# Reshaping a Helical Minibinder Against a Bacterial LAGLIDADG Protein

The target is a homing endonuclease LAGLIDADG domain-containing protein from bacteria; homing endonucleases are enzymes that cut DNA at specific sites. The binder is a 79-residue helical minibinder. The structures, and every effect on binding described here, are a prediction model's reasonable guesses; nothing was measured in a laboratory.

Target sequence: MVKMCSVRKISRKGLKSTEVGYFLAGFVEGEGSFNVSLHRKDDYKLGWQVVLSFNVSQKDRTILDMLKDKLKCGIIKTRRRDDLHSFDVTKAADIVEKVIPYFSKYPVMSRSKVVNFEIFCSIAELV

Starting binder sequence: MDEIKKFAEEAADEVIEFRQIAEKKGKLDDEAEQLDQAAAVAIILIFRHVAKDRDPEAAIEILREFLKRLRKLAKEIQQ

Here is the predicted structure of the unmutated complex.
Amino acid sequence: MVKMCSVRKISRKGLKSTEVGYFLAGFVEGEGSFNVSLHRKDDYKLGWQVVLSFNVSQKDRTILDMLKDKLKCGIIKTRRRDDLHSFDVTKAADIVEKVIPYFSKYPVMSRSKVVNFEIFCSIAELV
Amino acid sequence: MDEIKKFAEEAADEVIEFRQIAEKKGKLDDEAEQLDQAAAVAIILIFRHVAKDRDPEAAIEILREFLKRLRKLAKEIQQ
Repeated sequence: MVKMCSVRKISRKGLKSTEVGYFLAGFVEGEGSFNVSLHRKDDYKLGWQVVLSFNVSQKDRTILDMLKDKLKCGIIKTRRRDDLHSFDVTKAADIVEKVIPYFSKYPVMSRSKVVNFEIFCSIAELV
Repeated sequence: MDEIKKFAEEAADEVIEFRQIAEKKGKLDDEAEQLDQAAAVAIILIFRHVAKDRDPEAAIEILREFLKRLRKLAKEIQQ
């Protein structure tokens, strides 16, 4: 006799802020990027601009909306050809005051993401 | 000022050399690429702080840490 898995009704309402924080950290662990890049800028004395960004892309907006709500910053863009959504934070003040503190409290875990976040924080300290 | 500029220029040479070593060995993975780029960014920030009459010491200390990690990776890659 094959036993079928029973599915109980699962409530997603009433999650604590800490529960949401660790959930979002796990999501960002898999899907998110803390980026440090150099952009060519001809009118800049050194010819380069240091750019910090936080980015997550997904076909479904649900978790991107949660990120925006909890971080209180960033924008969601939609790519027309396939409806891919991206959540982007590029304003340095938002990265320093909102993104970094949130993911310092609810950290990513893998070696590669930890190194990525540590570099991101180190550079943000300098800008 | 000459000492800060010399340090930053020597660091840039080291960052370039690391990338060449890692590319030649096929070992420029995500961590190596991130550290290499981070060191380059720190070098630019040293020059920017100096140009804006800001103390570059925090940027110098962060660059030293990135260079230490790059040197460790370079030894591992060449073994």

In the starting model, binder helix 2 lies across the target and supplies most of the contacts. Its V41, I44 and L45 meet a nonpolar strand surface built from target V36, L38, W48 and V50, while L35 and A38 touch target I119. Polar contacts surround this core: binder E31 forms a salt bridge with target R111, and the side chains of Q37 and H49 hydrogen-bond to the backbone of target V36 and L126. Helix 3 adds A59, I62 and F66, which rest against the target helix carrying S122, I123 and L126.

Each design below adds mutations to the running best, the strongest predicted binder so far. For each one, try to guess the result from the mutations before reading on.

## Q37H + H49I + R69L

This design changed Q37 and H49 on helix 2 and R69 on helix 3. Predicted affinity decreased sharply, so the starting design remained the running best. Q37 and H49 had each made a side-chain hydrogen bond to the target backbone, at V36 and L126, while R69 only grazed target E118. The model could not place the new version reliably, so its contacts cannot be read. One likely factor is that isoleucine's side chain cannot hydrogen-bond as H49 did, though the three mutations were not separated.

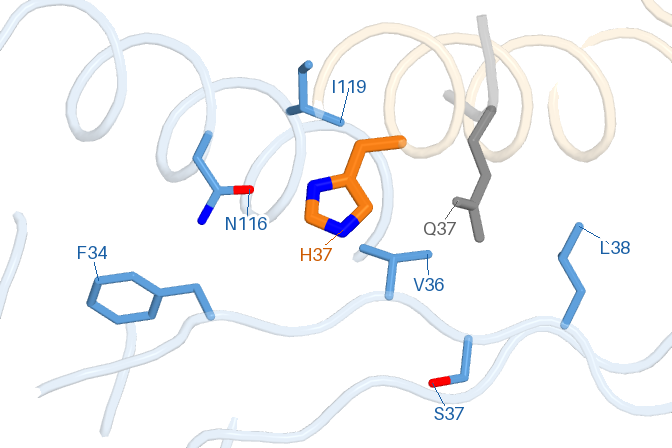
Close-up of Q37H, with the old side chain in gray, the new one in orange and target residues F34, V36, S37, L38, N116 and I119 in blue. The close-ups each come from a single predicted structure, whose polar contacts are dashed; some don't hold up in repeat predictions, and the text doesn't count them.

## E31P + I44L + A58V

Two helix 2 positions, 31 and 44, and one helix 3 position, 58, were mutated together. The modelled interaction became much weaker, and the running best did not change. Before, E31 paired with target R111, I44 sat against target L38 and W48, and A58 made only slight contact with target L126. No trustworthy arrangement was predicted afterward. Proline carries no charge, so the salt bridge to R111 could not form, which may be part of the loss.

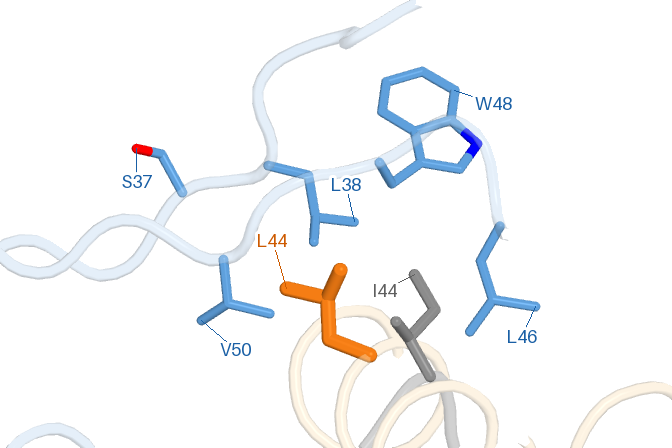
Close-up of I44L, laid onto the earlier design's pose, with target residues S37, L38, L46, W48 and V50.

## L35I + L45M

Both mutations lie on helix 2 and exchange one nonpolar side chain for another. Even so, predicted affinity fell by a large margin, and the starting design stayed in place. L35 had packed against target I119, and L45 had filled a site between target V50, L126 and V127. The model gave no dependable placement for the variant. With nonpolar character kept at both positions, the contacts do not explain so large a drop.

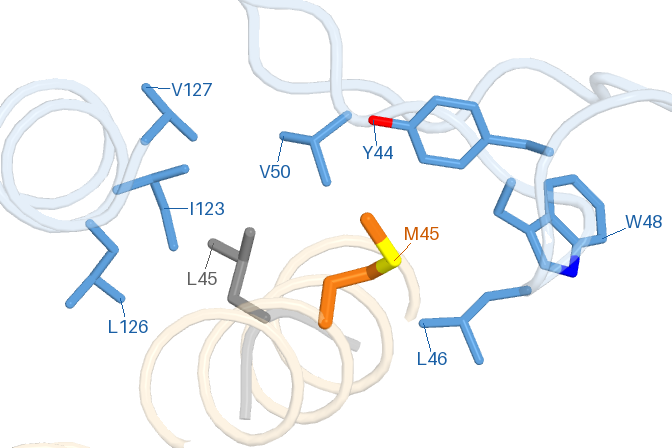
Close-up of L45M, laid onto the earlier design's pose, with target residues Y44, L46, W48, V50, I123, L126 and V127.

## A40M + I62V

Here A40 on helix 2 became methionine and I62 on helix 3 became valine. The modelled interaction got stronger, and this design became the running best. Position 40 had no lasting contact with the target before or after. Valine is smaller than isoleucine, yet V62 still packed against target S122 and L126. The contacts are therefore essentially unchanged and do not show where the gain came from.

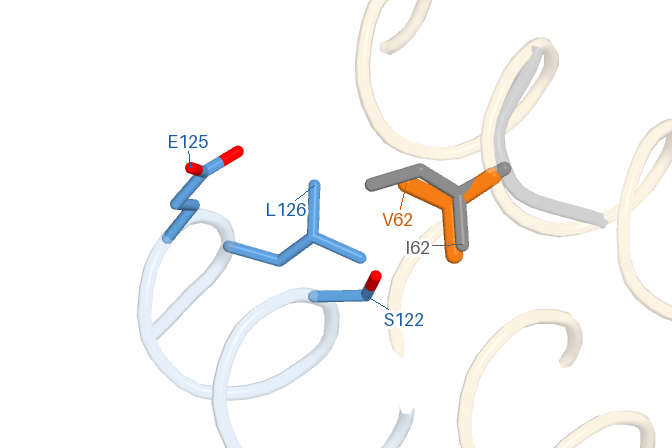
Close-up of I62V, with target residues S122, E125 and L126.

## A38I + A58V + V62T

This design enlarged A38 on helix 2 and A58 on helix 3, and made position 62 more polar. Predicted affinity dropped steeply; the running best kept A38, A58 and V62. A38 had packed against target I119, V62 against target S122 and L126, and A58 had touched L126 only lightly. The new interface could not be modelled with confidence. Isoleucine is much bulkier than alanine, so crowding at position 38 is a plausible contributor.

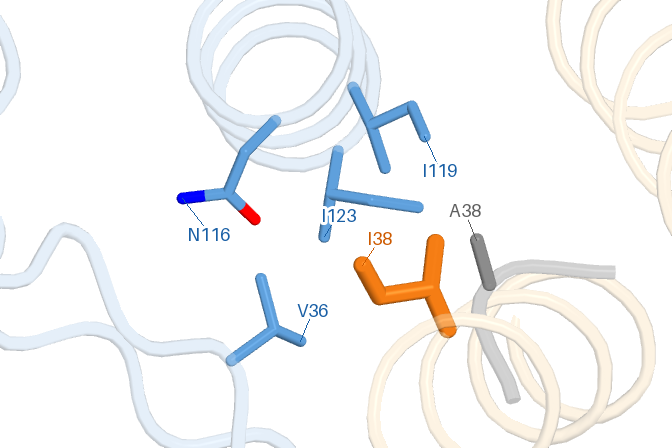
Close-up of A38I, with target residues V36, N116, I119 and I123.

## V41A + H49Y + A59P

Two helix 2 residues and one helix 3 residue changed: V41 shrank, H49 became tyrosine and A59 became proline. Predicted affinity increased, and all three mutations were carried forward. The smaller A41 kept target V50 but gave up V36, L38 and I123, and nearby A38 lost its packing on I119. Y49 retained the side-chain hydrogen bond to the backbone of target L126 and also packed against that residue, as P59 did. Tyrosine's larger aromatic surface may have offset the contacts lost at 41, but the gain belongs to the set.

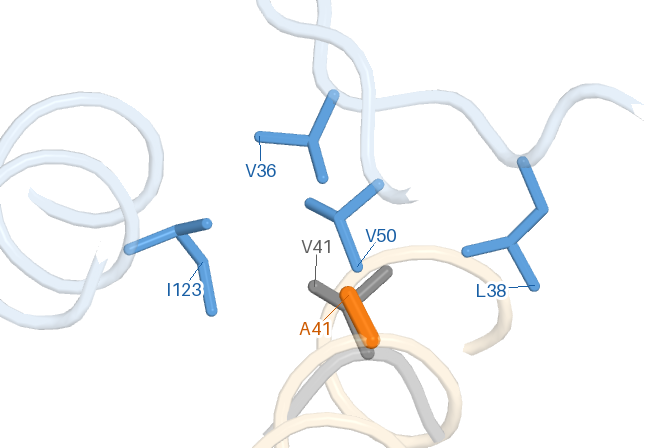
Close-up of V41A, with target residues V36, L38, V50 and I123.

## A41I + A58Y + V62A

Position 41 on helix 2 was enlarged again, A58 on helix 3 became tyrosine and V62 was cut back to alanine. The modelled interaction weakened greatly, so the running best was kept. A41 had packed on target V50, V62 on target L126, and A58 had only light contact with L126. No reliable pose came back for the variant. Alanine offers less nonpolar surface than valine, so a weaker hold on L126 is one possible reason among three mutations.

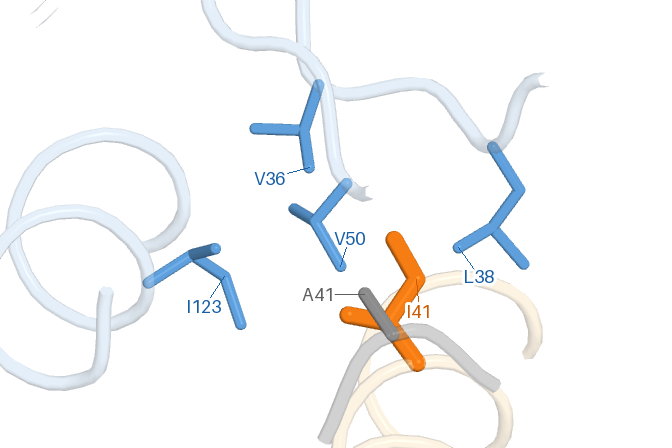
Close-up of A41I, with target residues V36, L38, V50 and I123.

## L45V + F66K + R69K

One helix 2 residue, L45, and two helix 3 residues, F66 and R69, were replaced. Predicted affinity collapsed, and none of these mutations was kept. L45 had packed on target V50, L126 and V127; V45 only skimmed L126. F66 had sat against target I119, S122 and I123, but K66 made no stable contact, and neither did K69. The binder also settled in a different pose, so the comparison is loose. Putting a charged lysine where an aromatic ring met a largely nonpolar surface probably hurt.

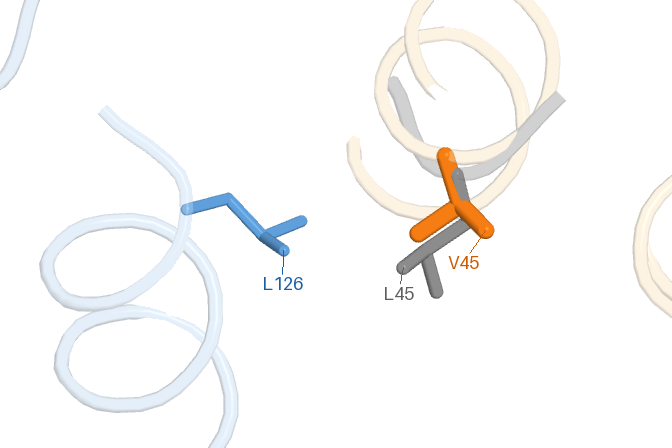
Close-up of L45V, with the old binder laid onto the new pose and target residue L126.

## L35I + F47I + V62A

These mutations trimmed or reshaped nonpolar residues: L35 and F47 on helix 2, V62 on helix 3. The modelled interaction got weaker, and the running best was unchanged. I35 and A62 were left with only light contact to target I119 and L126, where their predecessors had packed firmly. I47 still rested on target L46. The reduced nonpolar contact at 35 and 62 is a reasonable explanation, without showing which mattered more.

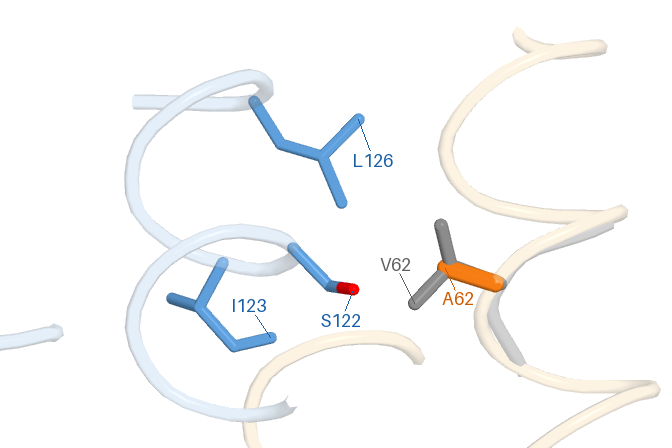
Close-up of V62A, with target residues S122, I123 and L126.

## Q34V + Y49L + V62T

Q34 and Y49 on helix 2 lost their polar groups, while V62 on helix 3 gained one. Predicted affinity decreased by a wide margin, and the running best held. Q34 had hydrogen-bonded to the backbone of target N116; V34 instead packed on N116 and I119. T62 still packed on target L126, and I44 gained contact with target L46. L49, however, had no lasting contact, losing both Y49's hydrogen bond to the L126 backbone and its packing there. Leucine's side chain cannot hydrogen-bond, which likely contributed.

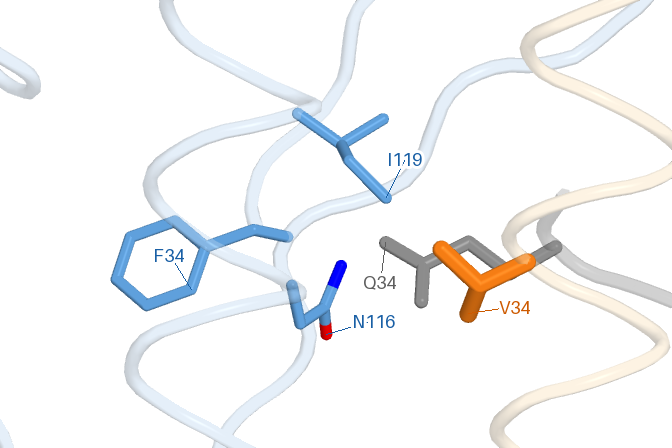
Close-up of Q34V, with target residues F34, N116 and I119.

## E31T + A58K + K72R

This design altered position 31 on helix 2 and positions 58 and 72 on helix 3. It was predicted to bind more strongly and became the running best. By this stage E31 no longer held a stable contact with the target; T31 lightly touched target S112 and V115. K58 grazed target L126 much as A58 had, and position 72 stayed clear of the target. These small differences do not account for the improvement.

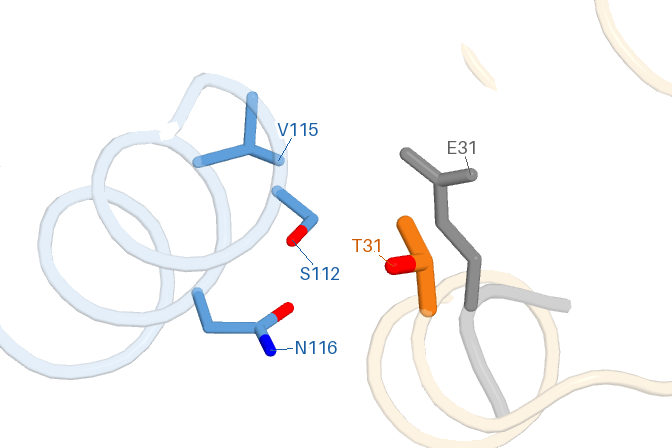
Close-up of E31T, with target residues S112, V115 and N116.

## R48E + V50L + A74I

R48 and V50 on binder helix 2 and A74 on helix 3 were mutated. Predicted affinity barely moved, so the running best stayed as it was. R48's side chain had hydrogen-bonded to the backbone of target W48; E48 made only light contact with target Y44 and W48. Binder positions 50 and 74 did not steadily touch the target in either version. The R48 hydrogen bond may therefore contribute little in the model, unless another mutation compensated.

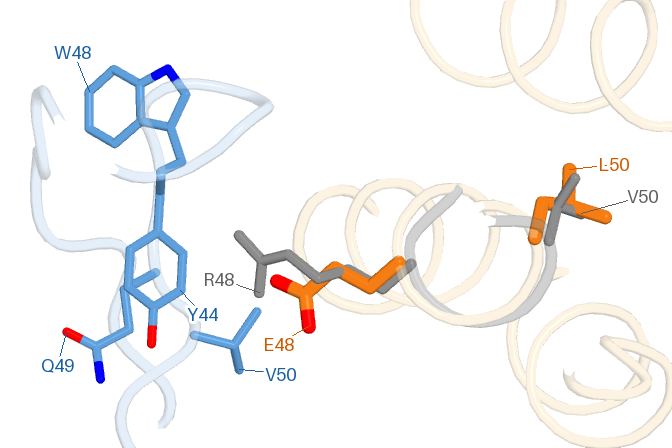
Close-up of R48E and V50L, with target residues Y44, W48, Q49 and V50.

## Q34E + A41R + V62I

Two helix 2 positions received charged residues, and V62 on helix 3 returned to isoleucine. The modelled interaction became far weaker, and the mutations were dropped. Yet the contacts grew: E34 kept its hydrogen bond to target N116 and added packing on I119, R41 reached V36, L38 and V50, and I62 regained S122. Among the neighbors, I44 lost target V50, while T31, A38 and L45 gained contacts. A charged arginine against nonpolar V36, L38 and V50 may carry a cost that a list of contacts does not show.

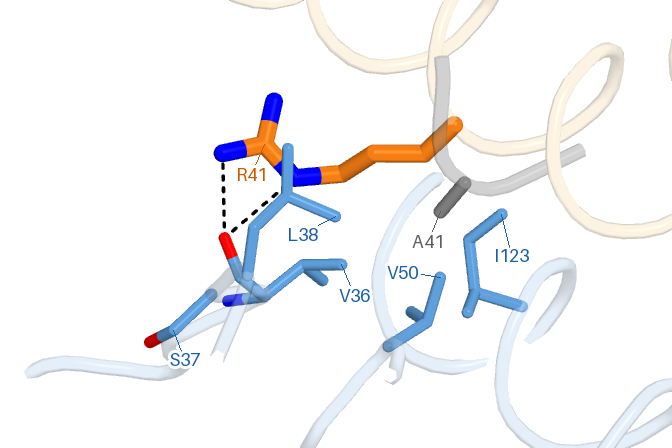
Close-up of A41R, with target residues V36, S37, L38, V50 and I123.

## A38G + A51D

Both mutations are on helix 2, at a position beside the target and at one away from it. Predicted affinity was essentially unchanged, and the running best was retained. A38 had lightly touched target V36, I119 and I123; G38 kept only the last two, while neighboring A41 gained packing on I123. Position 51 had no stable contact either way. Since A38 touched so lightly, losing its small side chain may simply have cost little.

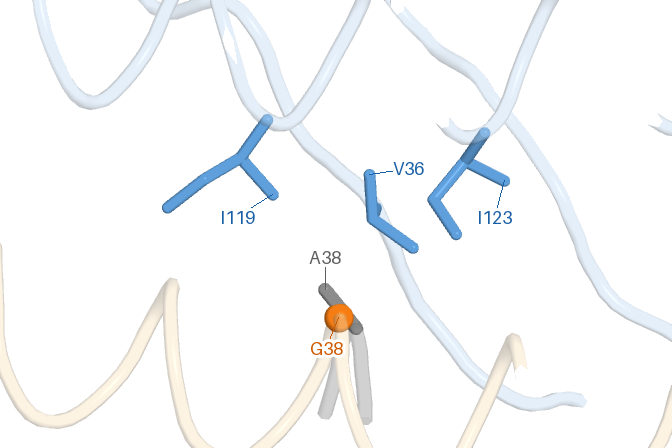
Close-up of A38G, with target residues V36, I119 and I123.

## A38G + R48E

Two helix 2 mutations were paired here. The prediction came out level with the running best, which did not change. G38 again kept light contact with target I119 and I123, and A41 again picked up I123. E48 exchanged R48's hydrogen bond to the W48 backbone for packing on target Y44, and Q34 lost its hydrogen bond to target N116. Gains and losses may have roughly balanced.

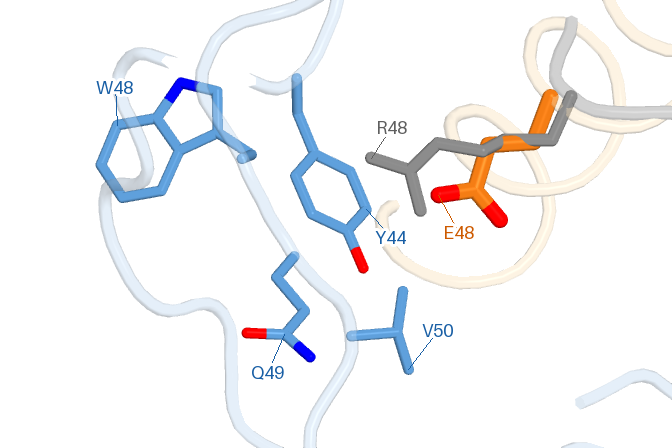
Close-up of R48E, with target residues Y44, W48, Q49 and V50.

## K6R + D36L + A38G

One mutation fell on helix 1 and two on helix 2. Predicted affinity stayed about where it was, and the running best was kept. Positions 6 and 36 had no stable target contact before or after. At 38, glycine lost the light touch on target V36, A41 gained I123, and Q34 again lost its hydrogen bond to N116. With two of the three mutations away from the target, a small effect is unsurprising.

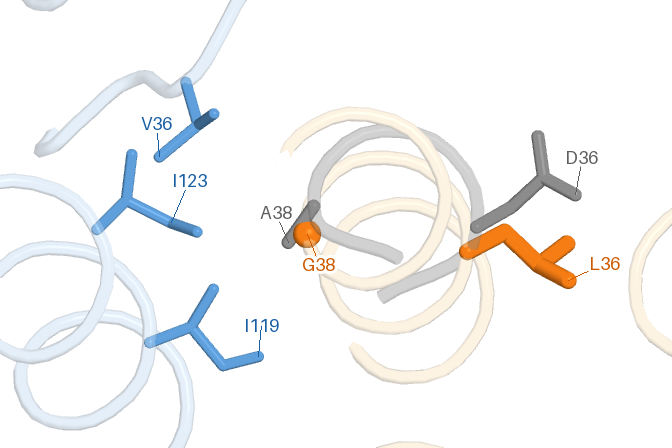
Close-up of A38G and D36L, with target residues V36, I119 and I123.

## Q34M + L35I + R48S

All three mutations were on helix 2. The modelled interaction was neither clearly stronger nor clearly weaker, so the running best remained. M34 gave up Q34's hydrogen bond to target N116 but packed on V36, N116, I119 and F120. I35 still packed on I119, and S48 only brushed target L46. On helix 3, F66 lost contact with S122 and R69 lost its salt bridge with target E118. Methionine's broad nonpolar contact may have offset some of these losses.

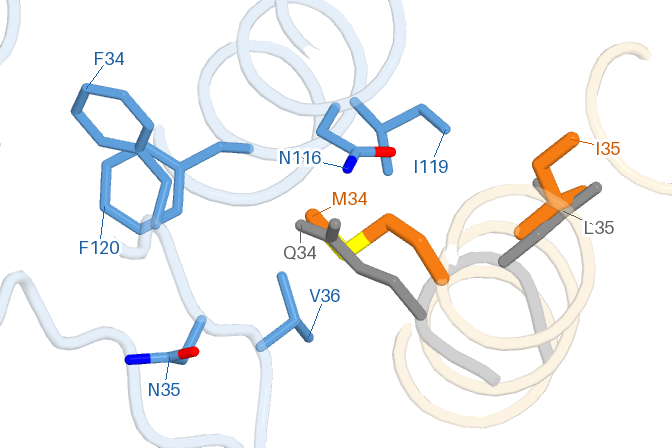
Close-up of Q34M and L35I, with target residues F34, N35, V36, N116, I119 and F120.

## A38L + L45T + F66R

This design enlarged A38 and made L45 polar on helix 2, and put a charge at F66 on helix 3. Predicted affinity decreased severely, and the running best stood. L45 had packed on target V50, L126 and V127, and F66 on I119, S122 and I123, while A38 made light contact. The model found no reliable arrangement for the variant. Replacing two nonpolar anchors with polar or charged residues is a likely cause, though the mutations cannot be separated.

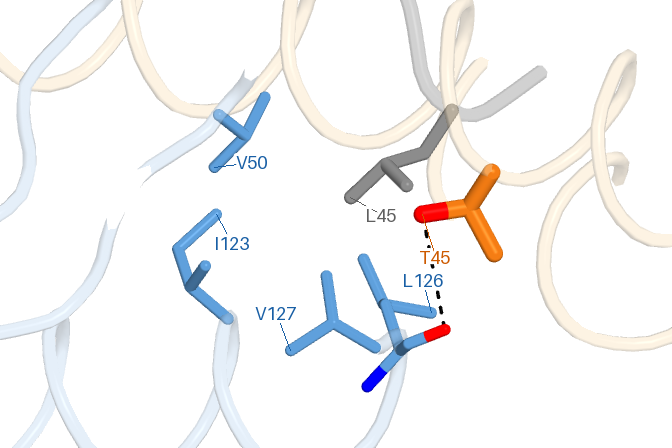
Close-up of L45T, with target residues V50, I123, L126 and V127.

## The best design overall

The strongest prediction belongs to the design that introduced E31T + A58K + K72R on top of A40M + I62V and V41A + H49Y + A59P. Its predicted affinity is far higher than the starting design's, and its interface is modelled with confidence.

Final binder sequence: MDEIKKFAEEAADEVIEFRQIAEKKGKLDDTAEQLDQAAMAAIILIFRYVAKDRDPEKPIEVLREFLKRLRRLAKEIQQ

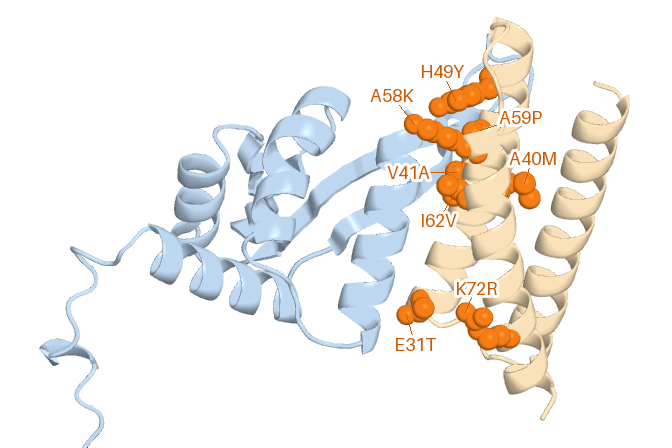
The whole final complex, with the target in pale blue, the binder in pale orange and side chains that differ from the start as orange spheres.

## What this target wants from a binder

The predictions favor a nonpolar helix 2 core. L45, against target V50, L126 and V127, looks the most demanding: methionine, valine and threonine all appeared in designs with large losses, always with other mutations. I44 packs on target L38, W48 and V50, and its only replacement, leucine, also came in a failing set. Leucine at 35 suits I119, but isoleucine there had mixed results, including one design with no real change.

Close to this core, small residues are favored. At 38, alanine and glycine were about equal, whereas isoleucine and leucine came with large losses. At 41, alanine was part of an improvement, while isoleucine and arginine appeared in much weaker designs.

Position 49 favors a side chain that can hydrogen-bond to the L126 backbone, ideally with an aromatic ring that also packs there. Tyrosine came with a gain, isoleucine and leucine with large losses. Position 34 is less clear: glutamine and methionine seem workable, while valine and glutamate arrived in much weaker sets. Position 48 tolerated glutamate and serine.

On helix 3, F66 should stay nonpolar and aromatic against I119, S122 and I123, since both designs placing a positive charge there fell sharply. Valine is the favored choice at 62, with alanine and threonine found only in weaker designs. R69 can pair with target E118, but its separate value was never isolated.

The main things to avoid are charge or lost bulk at the nonpolar anchors, extra bulk at 38, and the loss of hydrogen bonding at 49. Because nearly every design combined mutations, these remain leads for testing one change at a time.